# Changing an antibody against aspartate 1-decarboxylase

The binder covers a patch of strands and loops, with a short stretch of helix, on aspartate 1-decarboxylase from Chloroflexota. This surface mixes charged side chains, exposed backbone and nonpolar isoleucines.

Target sequence: MLVSMLRAKLHQARVTGADINYVGSITIDQDLLREVGMVPYERVLIASIESGARFETYIIEGPAGSGVIELNGAAARLVDIGDRLIIMAFTLSPFPPPKEWAPRVVVLDEKNQVVSVASEGVFPDATGN

Starting antibody Fv: VH: QVQLQESGPGLVKPSETLSLTCTVSGFSISTHHWHWVRQAPGKGLEWLGVIFASRSTEYNTPFTSRLTISVDTSKNQFSLKLSSVTAADTAVYYCARKDNQPFLHWGQGTLVTVSS VL: EIVLTQSPDFQSVTPKEKVTITCRASQSVGSNLHWYQQKPDQSPKLLIKHASELVSGIPSRFSGSGSGTDFTLTINSLEAEDAATYYCQQSQEISATFGQGTKLEIK

Computed backbone of the complex, before any changes:
Amino acid sequence: MLVSMLRAKLHQARVTGADINYVGSITIDQDLLREVGMVPYERVLIASIESGARFETYIIEGPAGSGVIELNGAAARLVDIGDRLIIMAFTLSPFPPPKEWAPRVVVLDEKNQVVSVASEGVFPDATGN
Amino acid sequence: QVQLQESGPGLVKPSETLSLTCTVSGFSISTHHWHWVRQAPGKGLEWLGVIFASRSTEYNTPFTSRLTISVDTSKNQFSLKLSSVTAADTAVYYCARKDNQPFLHWGQGTLVTVSS
Amino acid sequence: EIVLTQSPDFQSVTPKEKVTITCRASQSVGSNLHWYQQKPDQSPKLLIKHASELVSGIPSRFSGSGSGTDFTLTINSLEAEDAATYYCQQSQEISATFGQGTKLEIK
Repeated sequence: MLVSMLRAKLHQARVTGADINYVGSITIDQDLLREVGMVPYERVLIASIESGARFETYIIEGPAGSGVIELNGAAARLVDIGDRLIIMAFTLSPFPPPKEWAPRVVVLDEKNQVVSVASEGVFPDATGN
Repeated sequence: QVQLQESGPGLVKPSETLSLTCTVSGFSISTHHWHWVRQAPGKGLEWLGVIFASRSTEYNTPFTSRLTISVDTSKNQFSLKLSSVTAADTAVYYCARKDNQPFLHWGQGTLVTVSS
Repeated sequence: EIVLTQSPDFQSVTPKEKVTITCRASQSVGSNLHWYQQKPDQSPKLLIKHASELVSGIPSRFSGSGSGTDFTLTINSLEAEDAATYYCQQSQEISATFGQGTKLEIK
């Protein structure tokens, strides 16, 4: 039996751009992806702190060091620039999951710079890094 | 229905501080981002800045040293202060809110004249 | 800074005719280009969002097209009430910019 477990989270990622007529995705600064352990084309669950909207999309890699968080396609209708997002990745674990399960959580400031890493991620590594 | 209303003095002396308040009704000010835009007589629209729901601010480059935008949550208001004004700051000032990128909600605008 | 240049600055137009206003961006803004109408002593009114989406309550004679750097606002059958100044605005960057405006008058 498998259970879906939170693996990684980018907390308070600020939307820097959006285009409803572009191919649907979330573009994320590749330095942030490395820090949180997420990878291109990975499916993520996104929640907007300001609007309360919740949706899923896939990751596209953005320029390193840019702080970019852009939502494209239909998801762009659910956010405004400046909204704070919670971006979550999940993985499957055998049930019961390991007792020391600790998702990797990266908290960002208002310029999408890393403020803290709340845990190191105990088990899943989506990138193989 | 969201309504925005600017208020403040219509006349400000050179070198003093221009101060305006926008009263918001129909929405809580705490969950949105709030903008100021101005328009000099006979001229186009100029974006001044934004205060995000997080209380972070972003200002248009020419105004970064003179502009302060703030929020008073208890009054459901946000405010503009522009220091060291000159005649070039004479304009109609609008408060505004975006709706999924464009500015959908605008105040009626208030004319501020900078004159001795 | 993204500069938006409108053309023409001014146009005197006969009722019922088609009007075309252009907006050129100094760099690509994707579809993040919006059009406003402003009448004297009024705040701007949103007409078209995301380059081509007609805003609810705006007459269907208004339409928008374009992407990237070149955009067009069209009024297919001008009415007297359409005499106003029209602005394009980009939202590609948080620091919004507006075109210089196009004033339409009725002949």

All structures and outcomes here are computed, and none has been tested by experiment. Numbering is sequential along each chain. Antibody residues are marked heavy or light, and all others belong to the target.

At the start, heavy His33 and Phe52 rest against target Gly82, and the third heavy-chain binding loop, CDR-H3, lies by Arg77 and Asp80. The light chain covers the target loop from Ala18 to Asn21.

## Step 1: Tyrosines in place of heavy Phe52 and Gln101, isoleucine in place of light Val29, aspartate in place of light Asn32

The predicted verdict is strongly detrimental. Originally, heavy Gln101 and light Asn32 hydrogen-bond to the backbone of target Ala18. Aspartate cannot donate such a bond, which may matter, but the variant has no reliable placement in which to check.

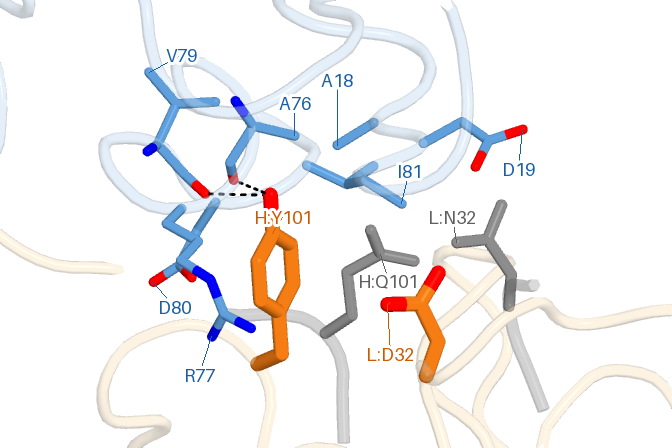
Tyrosine in place of heavy Gln101 and aspartate in place of light Asn32, old side chains gray and new orange, with target residues including Ala18 and Asp80 in blue. Throughout, dashed lines are the polar contacts of just the one model drawn; the text goes by what most predictions agree on, which may be fewer bonds.

## Step 2: Asparagine in place of heavy Thr31, arginine in place of heavy Lys98

With these changes applied, binding is expected to improve. Heavy Asn31 settles against target Glu50, which threonine only grazes, while heavy Arg98 stays at the fringe of Asp80. The closer fit at Glu50 may help, though neither change is tested alone. Both enter the working design.

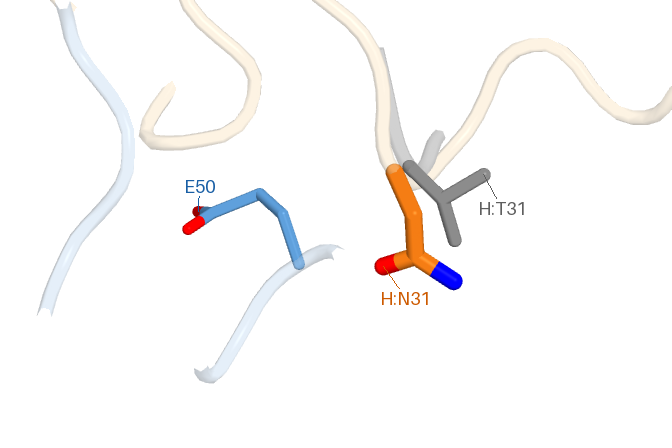
Asparagine in place of heavy Thr31, beside target Glu50.

## Step 3: Threonine in place of heavy Asn31, glutamine in place of heavy Asn100

What this pair does to predicted binding is reduce it. Threonine loosens the contact with Glu50 again. Glutamine, one carbon longer than asparagine, bonds to the backbone of target Arg77 instead of Ala76 and Val79. Either shift could be responsible, and neither change is kept.

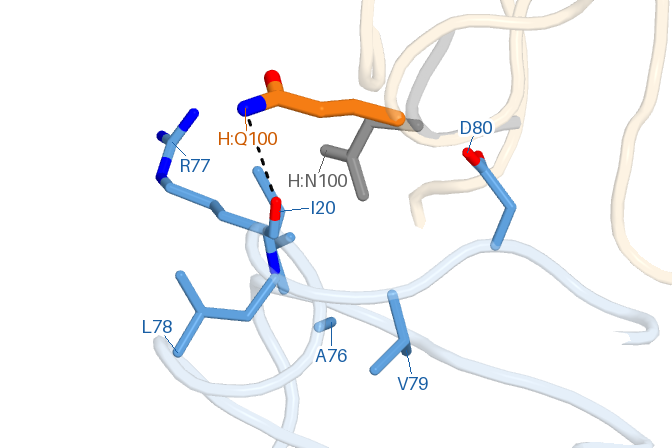
Glutamine in place of heavy Asn100, with target Ala76, Arg77 and Val79.

## Step 4: Valine, glutamate, glutamine and glycine in place of heavy Asn31, Asp99, Asn100 and Pro102

Of the two, the working design is by far the better predicted binder. The variant cannot be placed with confidence. Heavy Pro102 makes no lasting target contact, but flexible glycine might loosen the loop that presents heavy Asn100 to the target backbone.

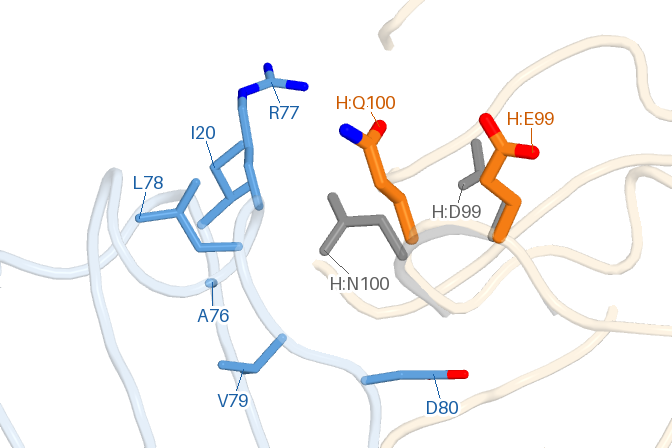
Glutamine in place of heavy Asn100 and glutamate in place of heavy Asp99, near target Arg77 and Asp80.

## Step 5: Glutamine in place of heavy Phe52, arginine in place of light Asn32

According to the model, these changes probably lower affinity sharply. In the working design, the heavy Phe52 ring lies against Arg14 and Gly82, and light Asn32 bonds to the Ala18 backbone. Losing the ring or crowding that bond could hurt, but no dependable complex emerges.

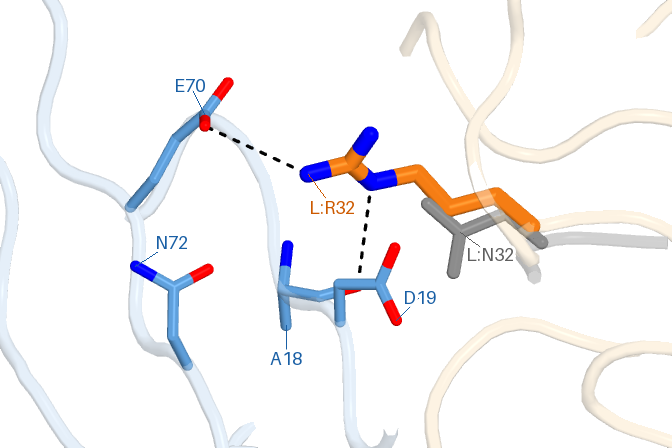
Arginine in place of light Asn32, with target Ala18, Asp19 and Glu70.

## Step 6: Glycines in place of heavy Asn31 and Ala53, tyrosine in place of heavy Ser56, valine in place of light Glu53

In predicted binding, the advantage goes heavily to the working design. The changes remove side chains that touch Glu50, add bulk near Glu110 and eliminate the acid that pairs with Arg77. With the variant's position uncertain, these possible costs cannot be separated.

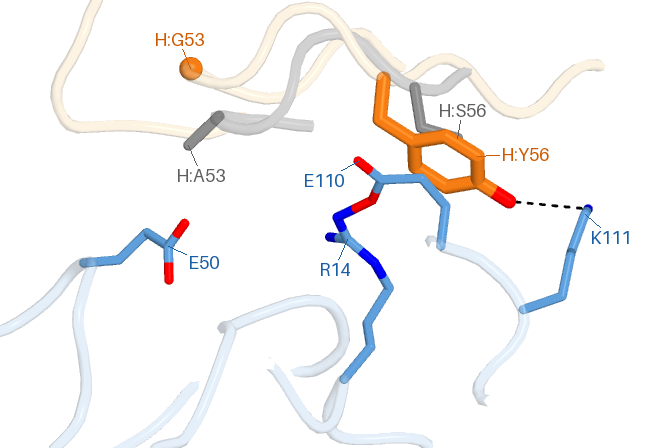
Tyrosine in place of heavy Ser56 and glycine in place of heavy Ala53, near target Glu50 and Glu110.

## Step 7: Aspartate in place of heavy Phe52, asparagine in place of light Ser31

This pair is computed to be highly detrimental and is dropped. Light Ser31 hydrogen-bonds to Asp19 and Asn21, a fit that may need a small residue. Aspartate also lacks the broad packing face of heavy Phe52. The variant's own contacts are unresolved.

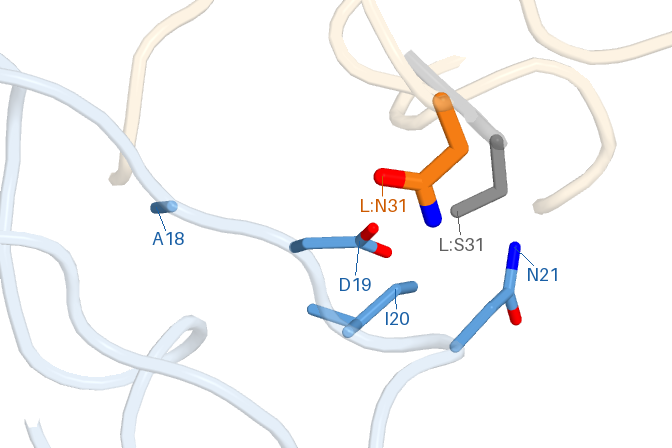
Asparagine in place of light Ser31, beside target Asp19 and Asn21.

## Step 8: Tyrosine, aspartate, asparagine and lysine in place of heavy Asn31, Arg98, Asp99 and Asn100

With these changes, binding is expected to fall steeply, so the working design stands. No trustworthy arrangement is found. Repulsion is plausible, since aspartate arrives at a position near target Asp80 and lysine at one beside Arg77.

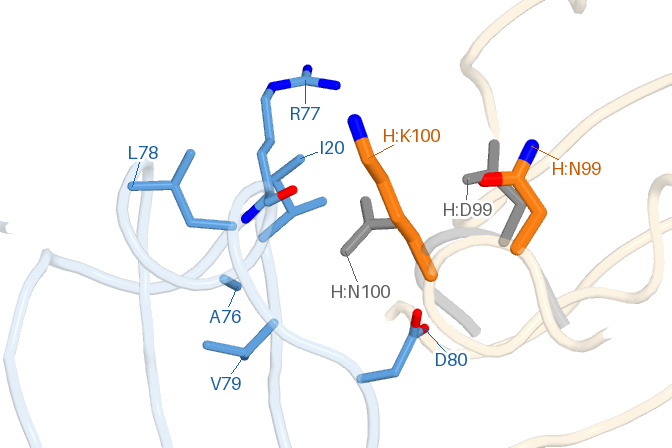
Lysine in place of heavy Asn100 and asparagine in place of heavy Asp99, laid onto the earlier design's pose near target Arg77 and Asp80.

## Step 9: Lysine in place of light Gln92

The modelled effect of this single change is to improve binding, and it is kept. Glutamine has no consistent partner, whereas lysine brushes Thr16, Glu70 and Ile81. Attraction to acidic Glu70 may contribute, but such faint contacts do not fully explain the gain.

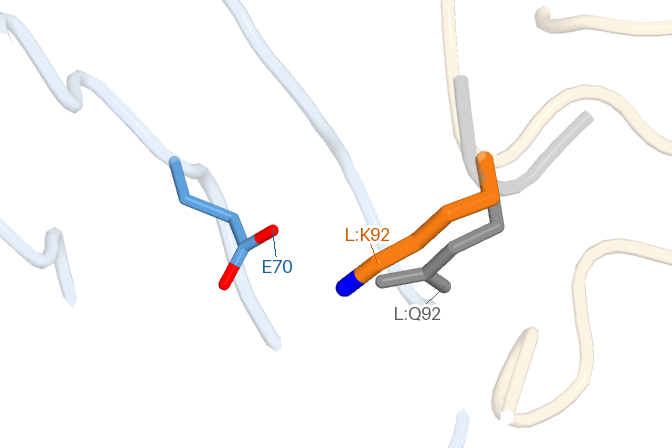
Lysine in place of light Gln92, near target Glu70.

## Step 10: Histidine in place of heavy Gln101, asparagine in place of light Ser31

Between this variant and the working design, the latter remains the better predicted binder. Histidine nestles among Ala18, Ile20 and Ile81, but the backbone bond to Asp80 disappears. Light Asn31 loses serine's bonds to Asp19 and Asn21, and light Lys49 nears the similarly charged Arg77. The extra packing apparently does not compensate.

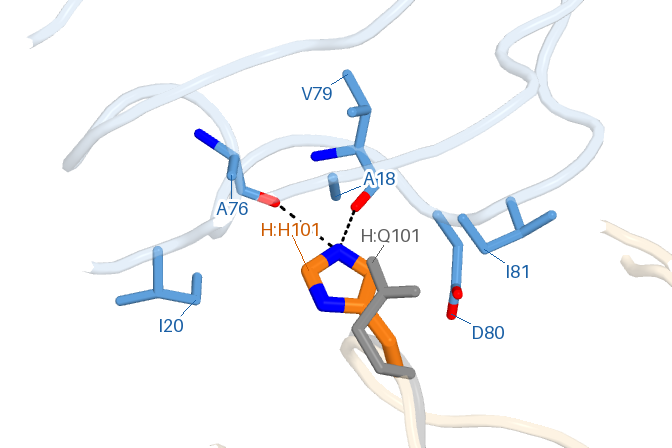
Histidine in place of heavy Gln101, among target Ala18, Ile20, Asp80 and Ile81.

## Step 11: Histidine and tyrosine in place of heavy Asn31 and Ser56, phenylalanine and leucine in place of light Gly30 and Lys92

The model suggests much lower affinity, and the set is discarded. Heavy Tyr56 trades serine's hydrogen bond to Arg14 for packing against Glu110, while leucine removes the lysine favored in step 9. Losses also spread to unchanged residues: heavy Glu58 gives up a salt bridge with Lys111, and light Asn32 its bond to Ala18.

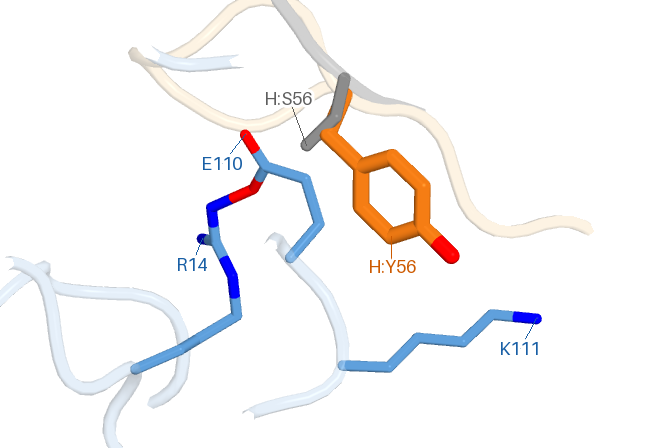
Tyrosine in place of heavy Ser56, with target Arg14, Glu110 and Lys111.

## Step 12: Glycine in place of heavy Ser56; lysine, glycine and arginine in place of light Ser31, Ser91 and Glu93

The computed advantage stays with the working design. Heavy Gly56 has no hydroxyl to offer Arg14, and light Lys31 touches Asn21 without serine's hydrogen bonds. Heavy Asn100 also lets go of Arg77. A new bond from light Asn32 to Asp19 seems insufficient to offset this.

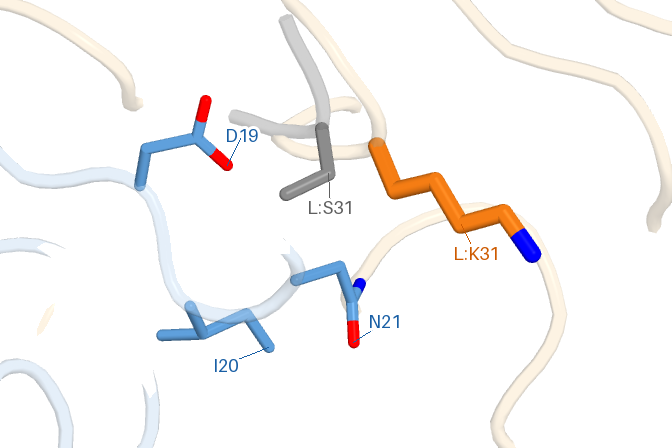
Lysine in place of light Ser31, beside target Asp19 and Asn21.

## Step 13: Glutamate, aspartate and asparagine in place of heavy Asp99, Asn100 and Gln101; asparagine in place of light Glu93

The predicted verdict is beneficial, and all four changes join the working design. Heavy Asp100 exchanges asparagine's backbone-mediated hydrogen bonds for a salt bridge with Arg77. The shorter heavy Asn101 loses glutamine's bonds, heavy Glu99 and light Asn93 make little or no contact, and light Lys49 approaches Arg77. Charge pairing may outweigh these costs, though no change is isolated.

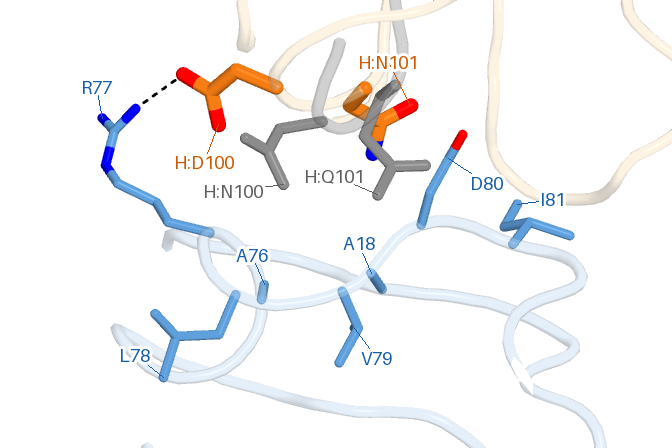
Aspartate in place of heavy Asn100 and asparagine in place of heavy Gln101, near target Arg77 and Asp80.

## Step 14: Lysine, arginine and tyrosine in place of heavy Asn31, His33 and Ser54; tyrosine in place of light His50

With this set applied, predicted binding is greatly reduced, and nothing is kept. Heavy His33 fits against Glu50, Asp80 and Gly82 while bonding to Asp83, and heavy Ser54 bonds to Arg14. Larger residues may not fit there, although the variant yields no convincing complex to inspect.

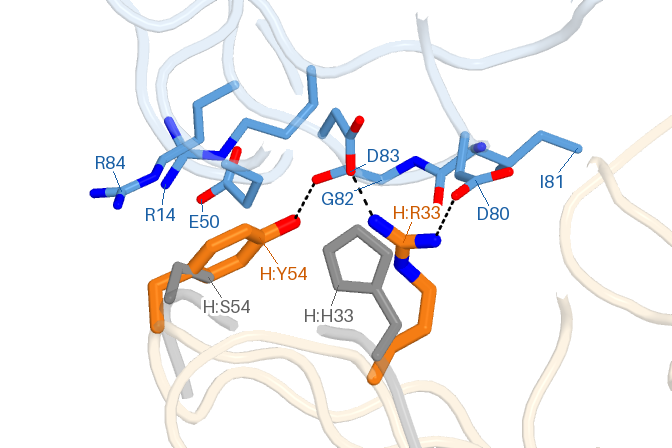
Arginine in place of heavy His33 and tyrosine in place of heavy Ser54, with target Arg14, Glu50 and Asp83.

## Step 15: Methionine in place of heavy Trp34

What this change does to modelled binding is essentially nothing. Neither side chain engages the target steadily. Heavy Asn31 slips from Glu50 without evident cost, suggesting that this contact is dispensable here. The working design retains tryptophan.

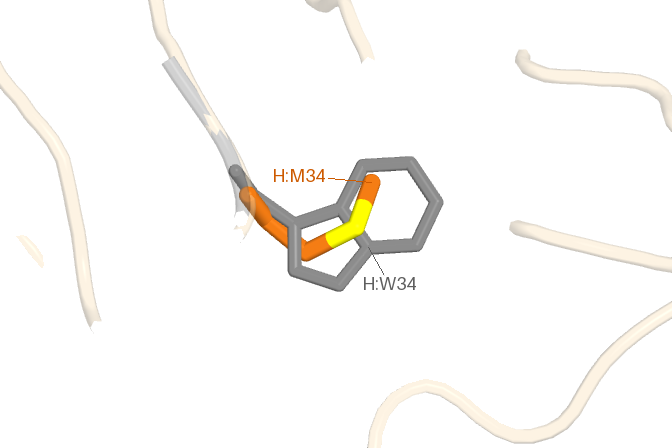
Methionine in place of heavy Trp34, with no target residue close enough to draw.

## Step 16: Phenylalanine, leucine and asparagine in place of heavy Asn31, Phe52 and Ser56; glycine in place of light Ser31

Of the two, the working design is expected to bind better. Heavy Leu52 keeps the contact with Arg14 but loses Gly82, heavy Phe31 only skims Glu50, and light Gly31 forfeits the bonds to Asp19 and Asn21. Heavy Asn56 gains a bond to Arg14, apparently too little in return.

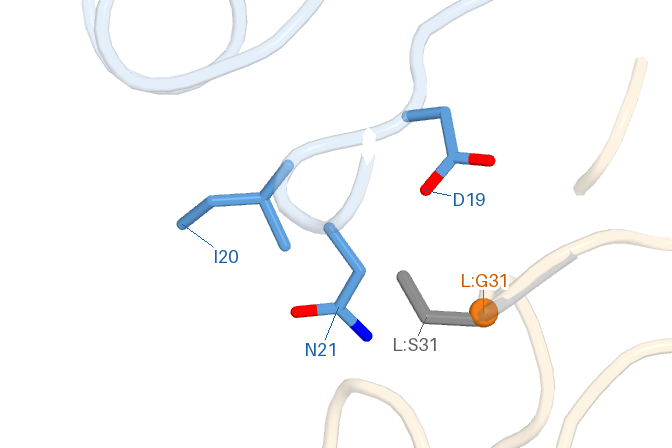
Glycine in place of light Ser31, beside target Asp19 and Asn21.

## Step 17: Lysine, tryptophan and asparagine in place of heavy Ala53, Ser54 and Arg98; tyrosine in place of light Lys92

Per the model, affinity probably drops a long way, and the variant has no clear binding position. Bulky residues replace small ones beside Glu50 and Arg84, which may cause crowding. Heavy Arg98 now forms a salt bridge with Asp80 in the working design, and neutral asparagine cannot reproduce it.

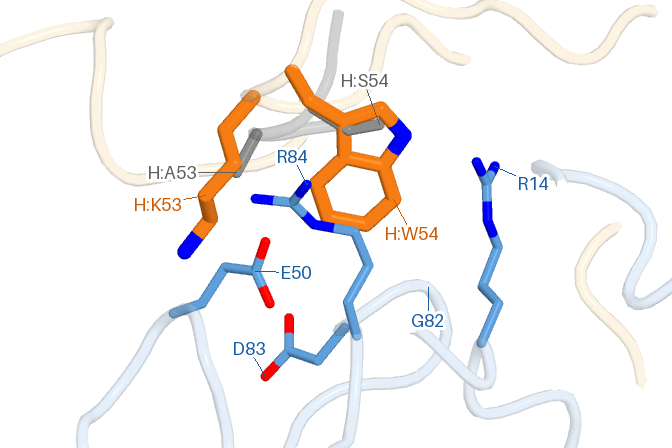
Tryptophan in place of heavy Ser54 and lysine in place of heavy Ala53, with target Arg14, Glu50 and Arg84.

## What this target wants from a binder

The best design overall combines steps 2, 9 and 13. It is predicted to bind far better than the start, with a confidently modelled interface.

Final sequence: VH: QVQLQESGPGLVKPSETLSLTCTVSGFSISNHHWHWVRQAPGKGLEWLGVIFASRSTEYNTPFTSRLTISVDTSKNQFSLKLSSVTAADTAVYYCARREDNPFLHWGQGTLVTVSS VL: EIVLTQSPDFQSVTPKEKVTITCRASQSVGSNLHWYQQKPDQSPKLLIKHASELVSGIPSRFSGSGSGTDFTLTINSLEAEDAATYYCQQSKNISATFGQGTKLEIK

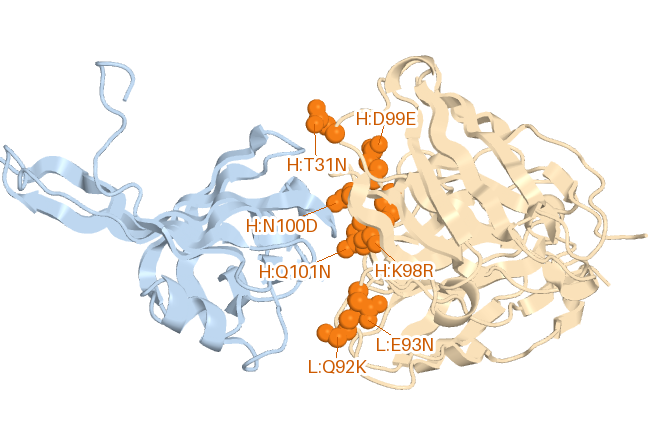
The whole final complex, target pale blue and binder pale orange, with side chains that differ from the start as orange spheres.

The predictions favor complementary charges: acids at heavy 100 and light 53 for target Arg77, and arginine at heavy 98 for Asp80. Lysine at light 92 is the only gain traced to a single change, despite its faint contacts.

They also favor compact polar residues, with light Ser31 and Asn32 along the loop from Ala18 to Asn21, heavy His33 at Asp83 and heavy Ser54 at Arg14. Packing comes from heavy Phe52 on Arg14 and Gly82, heavy Ala53 on Glu50, light His50 on Ile20 and light Ile94 on Ile81.

The predictions discourage replacing light Ser31 or heavy Phe52, adding bulk at heavy 33, 53 or 54, and reversing the charges at heavy 98 and 100. These cautions come from grouped changes, so the cost of each remains an inference.